# Fitting a nanobody to the R3H domain of SQS1

The target is the R3H domain of Yarrowia lipolytica protein SQS1: LMTVEEARKEIEIFINAPNKPMVLDFPPMGAEFRSVLKKLSACYHLKPDIHGVQKSKHVSMLRTS

The starting binder is a nanobody of 124 residues: EVQLVESGGGVVQPGGSLRLSCAASGFTLSGYNLYWYRQAAGIERELIAAIMIAGSTWYVDSVKGRFTISRDNSENTMYLQMNSLRAEDTGLYYCARQSPYYYDDDDEDRSRSWGQGTLVTVSS

Here is the predicted structure of the unmutated complex.
Amino acid sequence: LMTVEEARKEIEIFINAPNKPMVLDFPPMGAEFRSVLKKLSACYHLKPDIHGVQKSKHVSMLRTS
Amino acid sequence: EVQLVESGGGVVQPGGSLRLSCAASGFTLSGYNLYWYRQAAGIERELIAAIMIAGSTWYVDSVKGRFTISRDNSENTMYLQMNSLRAEDTGLYYCARQSPYYYDDDDEDRSRSWGQGTLVTVSS
Repeated sequence: LMTVEEARKEIEIFINAPNKPMVLDFPPMGAEFRSVLKKLSACYHLKPDIHGVQKSKHVSMLRTS
Repeated sequence: EVQLVESGGGVVQPGGSLRLSCAASGFTLSGYNLYWYRQAAGIERELIAAIMIAGSTWYVDSVKGRFTISRDNSENTMYLQMNSLRAEDTGLYYCARQSPYYYDDDDEDRSRSWGQGTLVTVSS
């Protein structure tokens, strides 16, 4: 399972990526950790979005302009 | 042109091992989330493993402990090591890369760049 520290590293690498991709997708995970990801996105000024249903639910984080 | 080419599929007995490769061209693997999917006959493509840009990995429960996703940035190639193979692992295995663009829908096919697939048959 992903840890908060692992998620933080993924977000920081995404933010600093020279090609500036628009979206970072996280893999499917439970509702509690999805809530953690939404809080982390706010700390990094990223817009969170939820995709999928039930066991396939996952968070995406989008760059804001 | 972005391309992903899978190889390493074949026929193997239950309990056996295979290593799949996904050779990438037209982009550098290190900058993208990468995925393995599999598709059994009559079933929708299933995400089975992911490796994120900073190296975090994820596995679906049915393969956890048996499959290992990895990448070699110097070879621009991703791998799936499959151990303790079972009949239910039979199917087409696709590698995929996350699209750098956002699509505001749940269309997983459009949110990925796909390889062509490599066939794995687990049969006694």

Residues are numbered sequentially along each chain, not by an antibody scheme. All structures described here, like all gains, losses and neutral effects, are computed estimates rather than measurements.

The site spans a target helix carrying Glu10, Ile13 and Phe14, a strand from Val23 to Asp25 leading into a loop with Pro27 and Pro28, and further strands bearing His51 and Leu62. Of the nanobody's three binding loops, CDR2 covers the helix and the prolines, CDR1 meets the backbone of Asp25, and CDR3 lies across the strands. Each trial mutates the best design so far, called the template.

## The proline loop and the neighboring strands

Trial 1. Introduced into the starting binder, W58Y/P100E is a predicted setback for binding. Binder Tyr58 still rests against target Pro27 and Pro28 but lacks the tryptophan's hydrogen bond to the Pro28 backbone. Binder Glu100 keeps the main-chain bond to target Met22, while Gln98 loses its bond to the target's Asp25 backbone. Either mutation could be responsible.

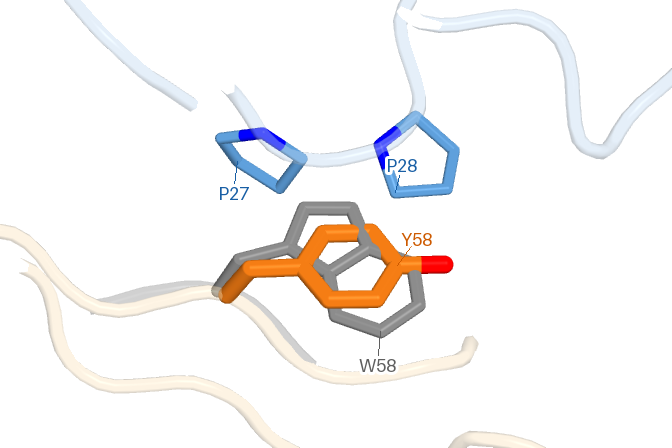
W58Y beside target Pro27 and Pro28, with the old side chain gray, the new one orange and target residues blue. The close-ups each come from a single predicted structure, whose polar contacts are dashed; a bond that most other predictions lack is treated as absent in the text.

Trial 2. Here Y32F/I53P/Y102P is examined, and predicted binding is essentially unaffected. Binder Pro102 gives up the tyrosine's hydrogen bonds to target Asp49 and His51 but lies against Met22, Val23 and Leu62. Binder Pro53 trades the helix for target Leu24, and Phe32 reaches target Pro21. New nonpolar contacts may offset the losses.

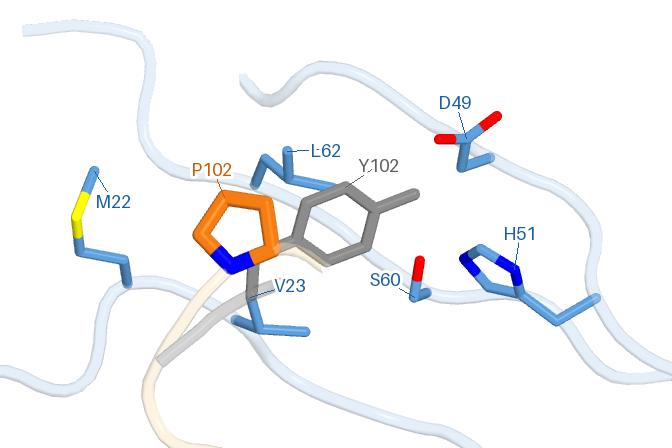
Y102P with target Met22, Val23, Asp49, His51 and Leu62.

Trial 3. Here Y103V/R110E/R112Y sharply lowers predicted binding. Binder Arg112's salt bridge to target Asp25 becomes a tyrosine hydrogen bond, while positions 103 and 110 have little target contact before or after. Removing two arginines and adding a glutamate makes an acidic CDR3 more negative, which may be unfavorable near Asp25.

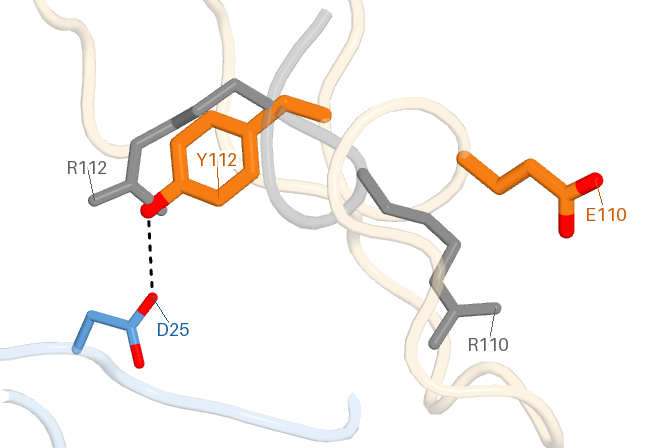
R112Y and R110E with target Asp25.

Trial 4. M52R/Q98K/D104K seems to diminish modelled affinity greatly, and the binder can no longer be placed reliably. In the template, Met52 fits among target Glu10, Leu24, Phe26 and Pro27, and Gln98 bonds to the target backbone at Val23 and Asp25. Burying a positive charge in either place is plausibly costly.

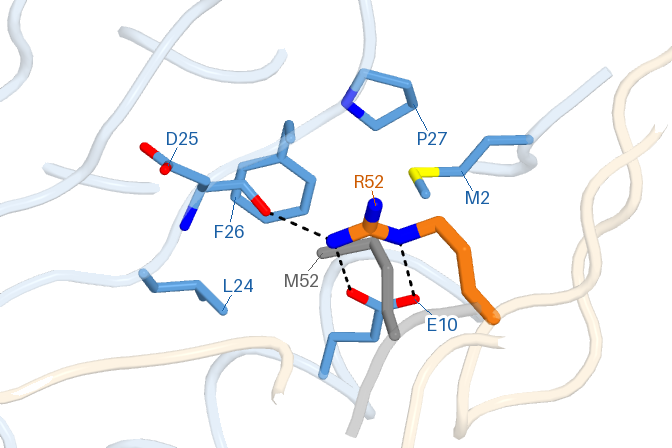
M52R among target Glu10, Leu24, Phe26 and Pro27.

Trial 5. W58L/P100V is evaluated for its effect on binding, and the prediction is unfavorable. The binder shifts, with Leu58 touching target Leu1 and Met2 instead of the prolines, and Val100 losing the main-chain bond to target Met22. Proline rings stack well on aromatic faces, which leucine cannot offer, although the valine may share the blame.

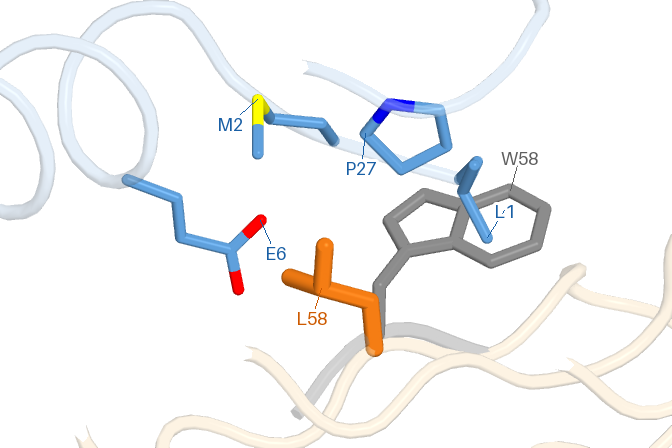
W58L near target Leu1, Met2 and Pro27, with the old binder laid onto the new pose.

## Around target His51 and Glu10

Trial 6. Introduced into this binder, G31T/S111R is a slight improvement for predicted binding. Neither original residue holds a lasting contact. Binder Arg111 now forms a salt bridge with target Asp25, lies against His51 and hydrogen-bonds to His58, whereas Thr31 only grazes target Asn19. The long arginine is the likelier contributor, perhaps tempered by the contacts that binder Tyr102 and Asp106 lose with His51. Both mutations enter the template.

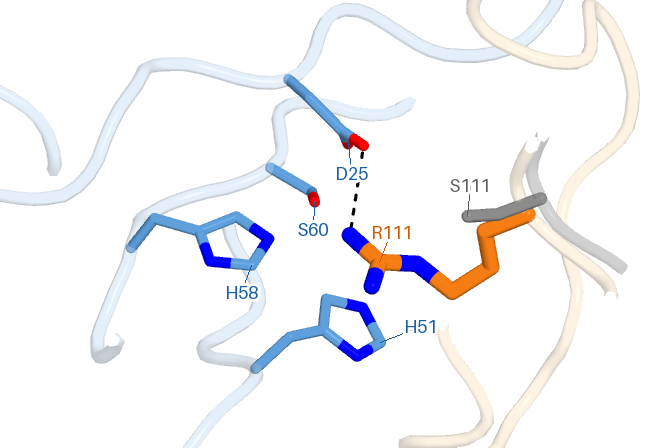
S111R with target Asp25, His51, His58 and Ser60.

Trial 7. Here M52Y/P100I is examined, and computed binding is greatly diminished. Binder Ile100 retains the main-chain bond to target Met22 but leaves Pro21. Binder Tyr52 keeps target Phe26 and Pro27 while losing Glu10 and Leu24, and binder Gly55 and Ser56 lose their hydrogen bonds to Glu10. A rigid ring replacing flexible methionine may lever CDR2 off the helix.

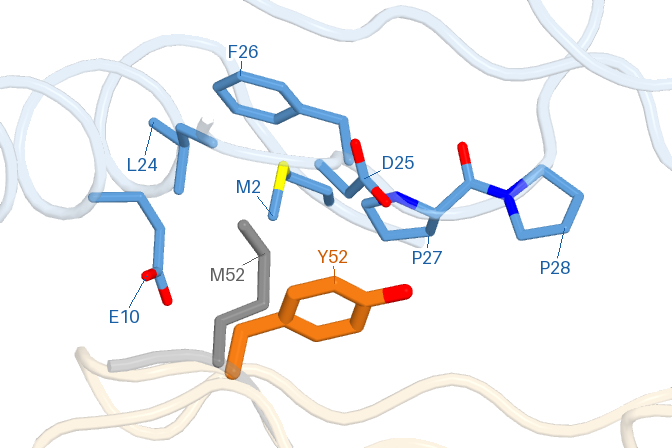
M52Y among target Glu10, Leu24, Phe26 and Pro27.

Trial 8. Here G55R/Y101D/Y102D keeps predicted binding steady. Binder residue 55 bonds to target Glu10 through its backbone, which arginine preserves, and residue 101 remains marginal. Binder Asp102 abandons target Asp49 and Leu62, but neighboring Tyr103 engages target Val23 and Asp25, possibly in compensation.

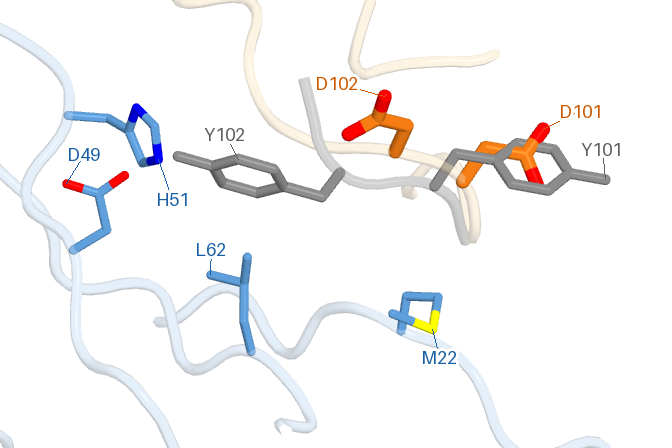
Y102D and Y101D with target Met22, Asp49, His51 and Leu62.

Trial 9. Y32S/D106S seems to leave modelled affinity intact. The short serines make no lasting contact, so the binder loses a glancing touch on target Asn19 from Tyr32 and a hydrogen bond to target His51 from Asp106. That bond appears to contribute little, perhaps because water can replace it.

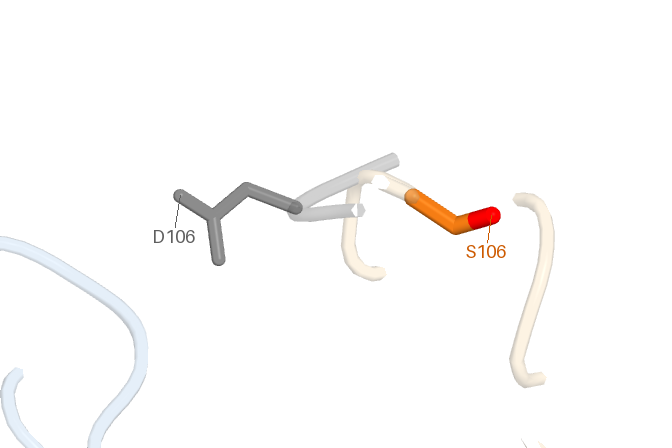
D106S, with the old binder laid onto the new pose.

## The Asn19 to Asp25 stretch and its surroundings

Trial 10. P100M/Y102V/D106H is evaluated next, and the computed effect on binding is unfavorable. Binder Met100 adds contact with target Asn19, Val102 exchanges the bond to target Asp49 for contact with Met22 and Val23, and His106 preserves the bond to target His51. However, binder Gln98 loses its hydrogen bonds to the target backbone at Val23 and Asp25, which may outweigh the added packing.

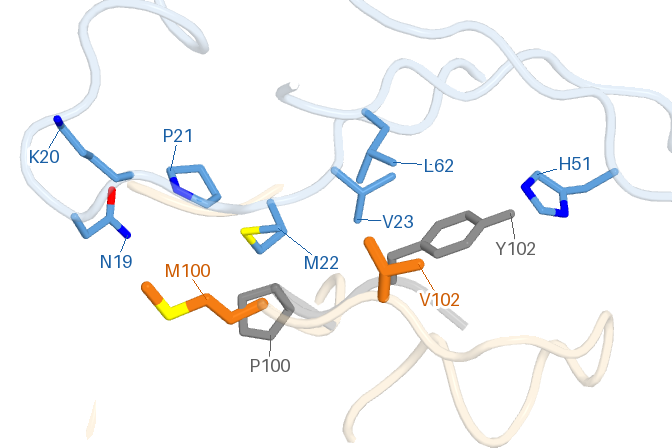
Y102V and P100M with target Asn19, Pro21, Met22, Val23 and Leu62.

Trial 11. Introduced into the template, L29F/P100E/Y102P is a predicted improvement for binding. Binder Phe29, like the leucine, has no lasting target contact. Binder Glu100 loses the proline's contact with target Pro21 and its bond to Met22, and Pro102 sits against target Val23 and Leu62 without bonding to Asp49. Elsewhere, binder Thr31 settles onto target Ala17 and hydrogen-bonds to Asn19, while Arg111 loses its salt bridge. A better seated CDR1 or a stiffer CDR3 might help, but the contacts do not clearly explain the gain. All three mutations are carried forward.

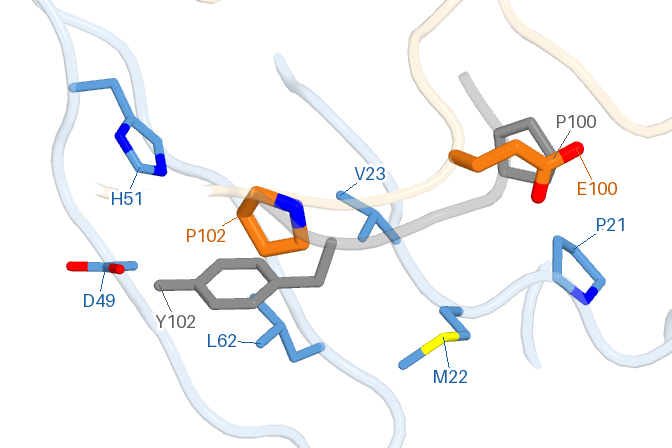
Y102P and P100E with target Pro21, Met22, Val23, Asp49 and Leu62.

Trial 12. Here N33H/M52D/D104K is examined, and expected binding falls steeply. The binder adopts a different pose, with His33 leaving the target's Asp25 backbone and Asp52 leaving the methionine's niche, both for the target's N-terminal region. Binder position 104 stays out of contact. A carboxylate probably suits target Leu24 and Phe26 poorly.

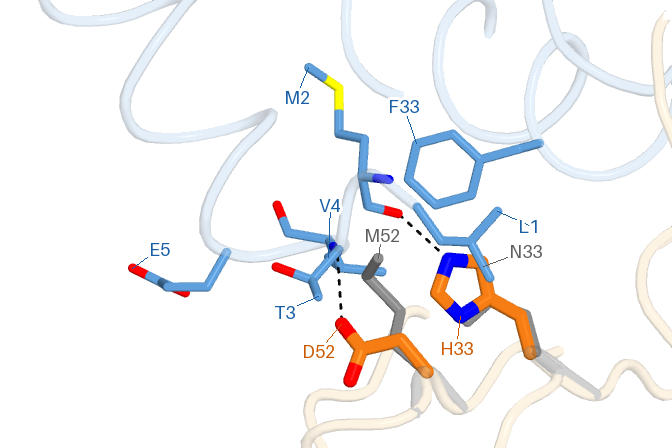
M52D and N33H near target Leu1, Met2, Thr3, Val4 and Phe33, with the old binder laid onto the new pose.

Trial 13. Here Y32G/W58M/Y101F strongly lowers computed binding. Binder Met58 touches target Met2 and Pro27 but loses Pro28, and Phe101 no longer rests on target Met22. Binder Gly32 forfeits little directly, yet adjacent Thr31 loses contact with target Ala17 and its bond to Asn19. A looser CDR1 and the missing ring at 58 may both matter.

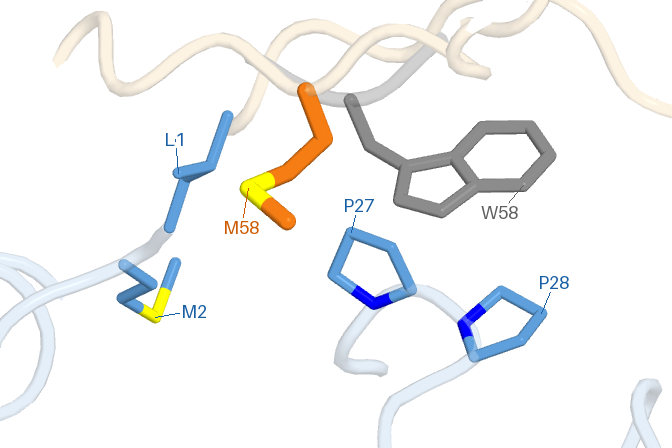
W58M with target Leu1, Met2, Pro27 and Pro28.

Trial 14. T31S/P102Y appears to leave predicted affinity about where it is. The binder's restored Tyr102 hydrogen-bonds to target Asp49 and His51 again. Binder Ser31 keeps the bond to target Asn19 but, lacking threonine's methyl group, loses the packing there and at Ala17. The effects may cancel, or both may be small, and the template is unchanged.

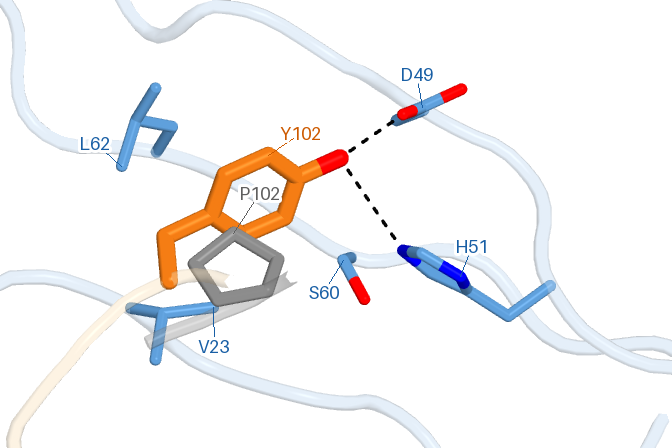
P102Y with target Val23, Asp49, His51 and Leu62.

## The helix face and target Asp25

Trial 15. A54R/S56Y/E100F is evaluated for binding, and the prediction is strongly unfavorable, with no dependable arrangement of the complex. In the template, small Ala54 and Ser56 close around target Glu10 with hydrogen bonds, while Glu100 is peripheral. Bulky replacements probably crowd this turn, even though arginine complements glutamate in charge.

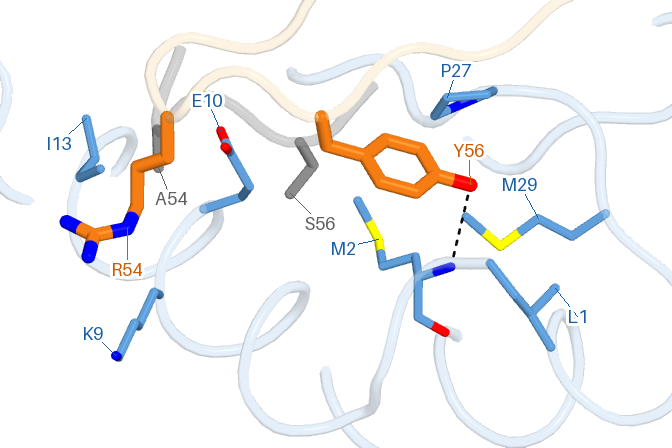
S56Y and A54R with target Lys9, Glu10, Ile13 and Pro27.

Trial 16. Introduced into this binder, N33T/W58Y/R112Y is an improvement for modelled binding. Binder Thr33 keeps the bond to the backbone of target Asp25 and adds packing against that residue. Binder Tyr112 hydrogen-bonds to Asp25, as Tyr35 now does too, and Tyr58 covers the target prolines without the tryptophan's hydrogen bond. Unlike in trial 3, the arginine replaced at 112 only brushes Asp25, so no salt bridge is sacrificed. Hydroxyl donors around the carboxylate plausibly explain the gain, though no mutation is isolated. All three join the template.

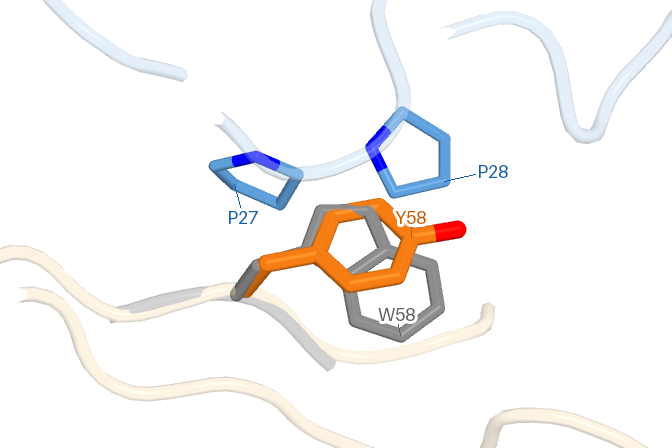
W58Y against target Pro27 and Pro28.

Trial 17. Here I53K/A54K/D106N is examined. Predicted binding is severely diminished, and no trustworthy pose emerges. In the template, Ile53 lies on target Ile13, Phe14 and Leu24, Ala54 against target Lys9 and Glu10, and Asp106 against target His51 and Gly52. The lysines would put charge on a nonpolar patch and beside another lysine, a likely source of the loss.

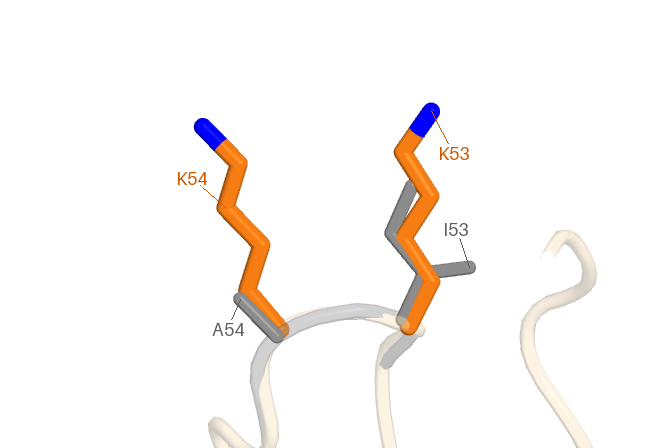
I53K and A54K, with the old binder laid onto the new pose.

Trial 18. Here M52Y/I53H greatly lowers expected binding and leaves the binder's placement uncertain. Its Met52 and Ile53 together cover target Ile13, Phe14, Leu24 and Phe26. Two flat, more polar rings presumably fit this surface less well, in keeping with the tyrosine in trial 7.

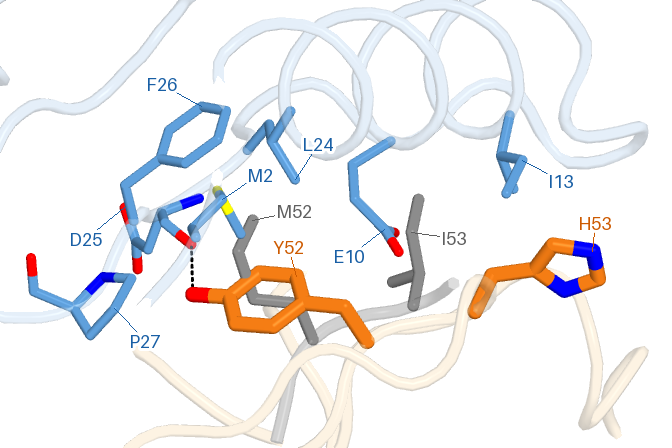
M52Y and I53H with target Glu10, Ile13, Leu24 and Phe26.

Trial 19. T33N/M52W seems to diminish computed affinity sharply. Binder Trp52 reaches target Met2 and bonds to the Asp25 backbone but loses Leu24. Binder Asn33 keeps its backbone bond without threonine's packing, and CDR1 loses contacts at target Ala17, Asn19 and Pro21. The large indole may make its new contacts at the expense of the surrounding fit.

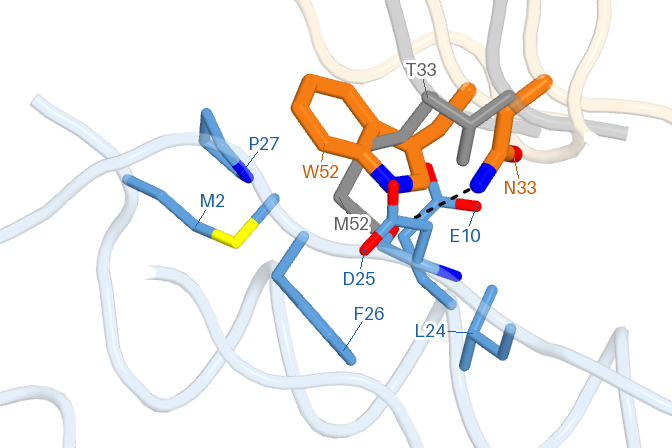
M52W and T33N with target Met2, Glu10, Leu24, Asp25 and Phe26.

## The interface as a whole

The best design comes from trial 16 and is predicted to bind far better than the start. It carries L29F/G31T/N33T/W58Y/P100E/Y102P/S111R/R112Y.

Its sequence is: EVQLVESGGGVVQPGGSLRLSCAASGFTFSTYTLYWYRQAAGIERELIAAIMIAGSTYYVDSVKGRFTISRDNSENTMYLQMNSLRAEDTGLYYCARQSEYPYDDDDEDRRYSWGQGTLVTVSS

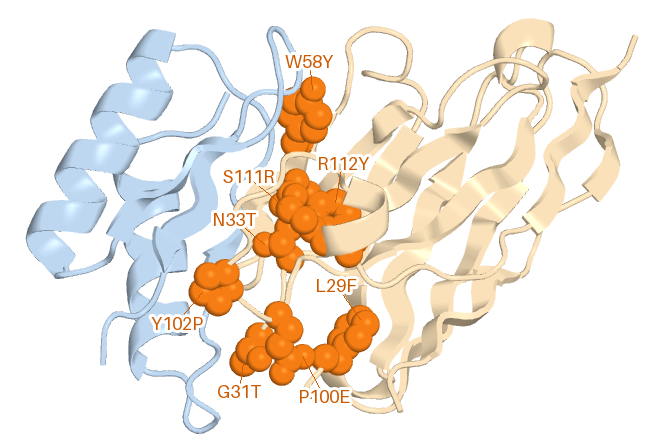
The final complex, with the target pale blue, the binder pale orange and side chains that differ from the start as orange spheres.

The predictions favor a compact CDR2. Binder position 52 is best served by flexible, nonpolar methionine against target Leu24, Phe26 and Pro27. Every design with a charged or aromatic residue there fares far worse, although each has other mutations too. Position 53 suits isoleucine and tolerates proline in one combination. Small residues at 54 and 56 appear to let the binder backbone surround target Glu10, and an aromatic ring at 58 suits the target's proline pair.

Along the strands, the predictions favor hydrogen-bonding side chains around target Asp25, supplied by binder Thr33, Tyr35, Gln98 and Tyr112. At the edges, binder Thr31 meets target Ala17 and Asn19, and Arg111 meets target His51 and His58, while binder positions 32, 101, 102 and 106 accept varied chemistry. The changes to avoid are added charge or bulk at binder positions 52 to 54, a large residue at 56, and loss of the ring at 58.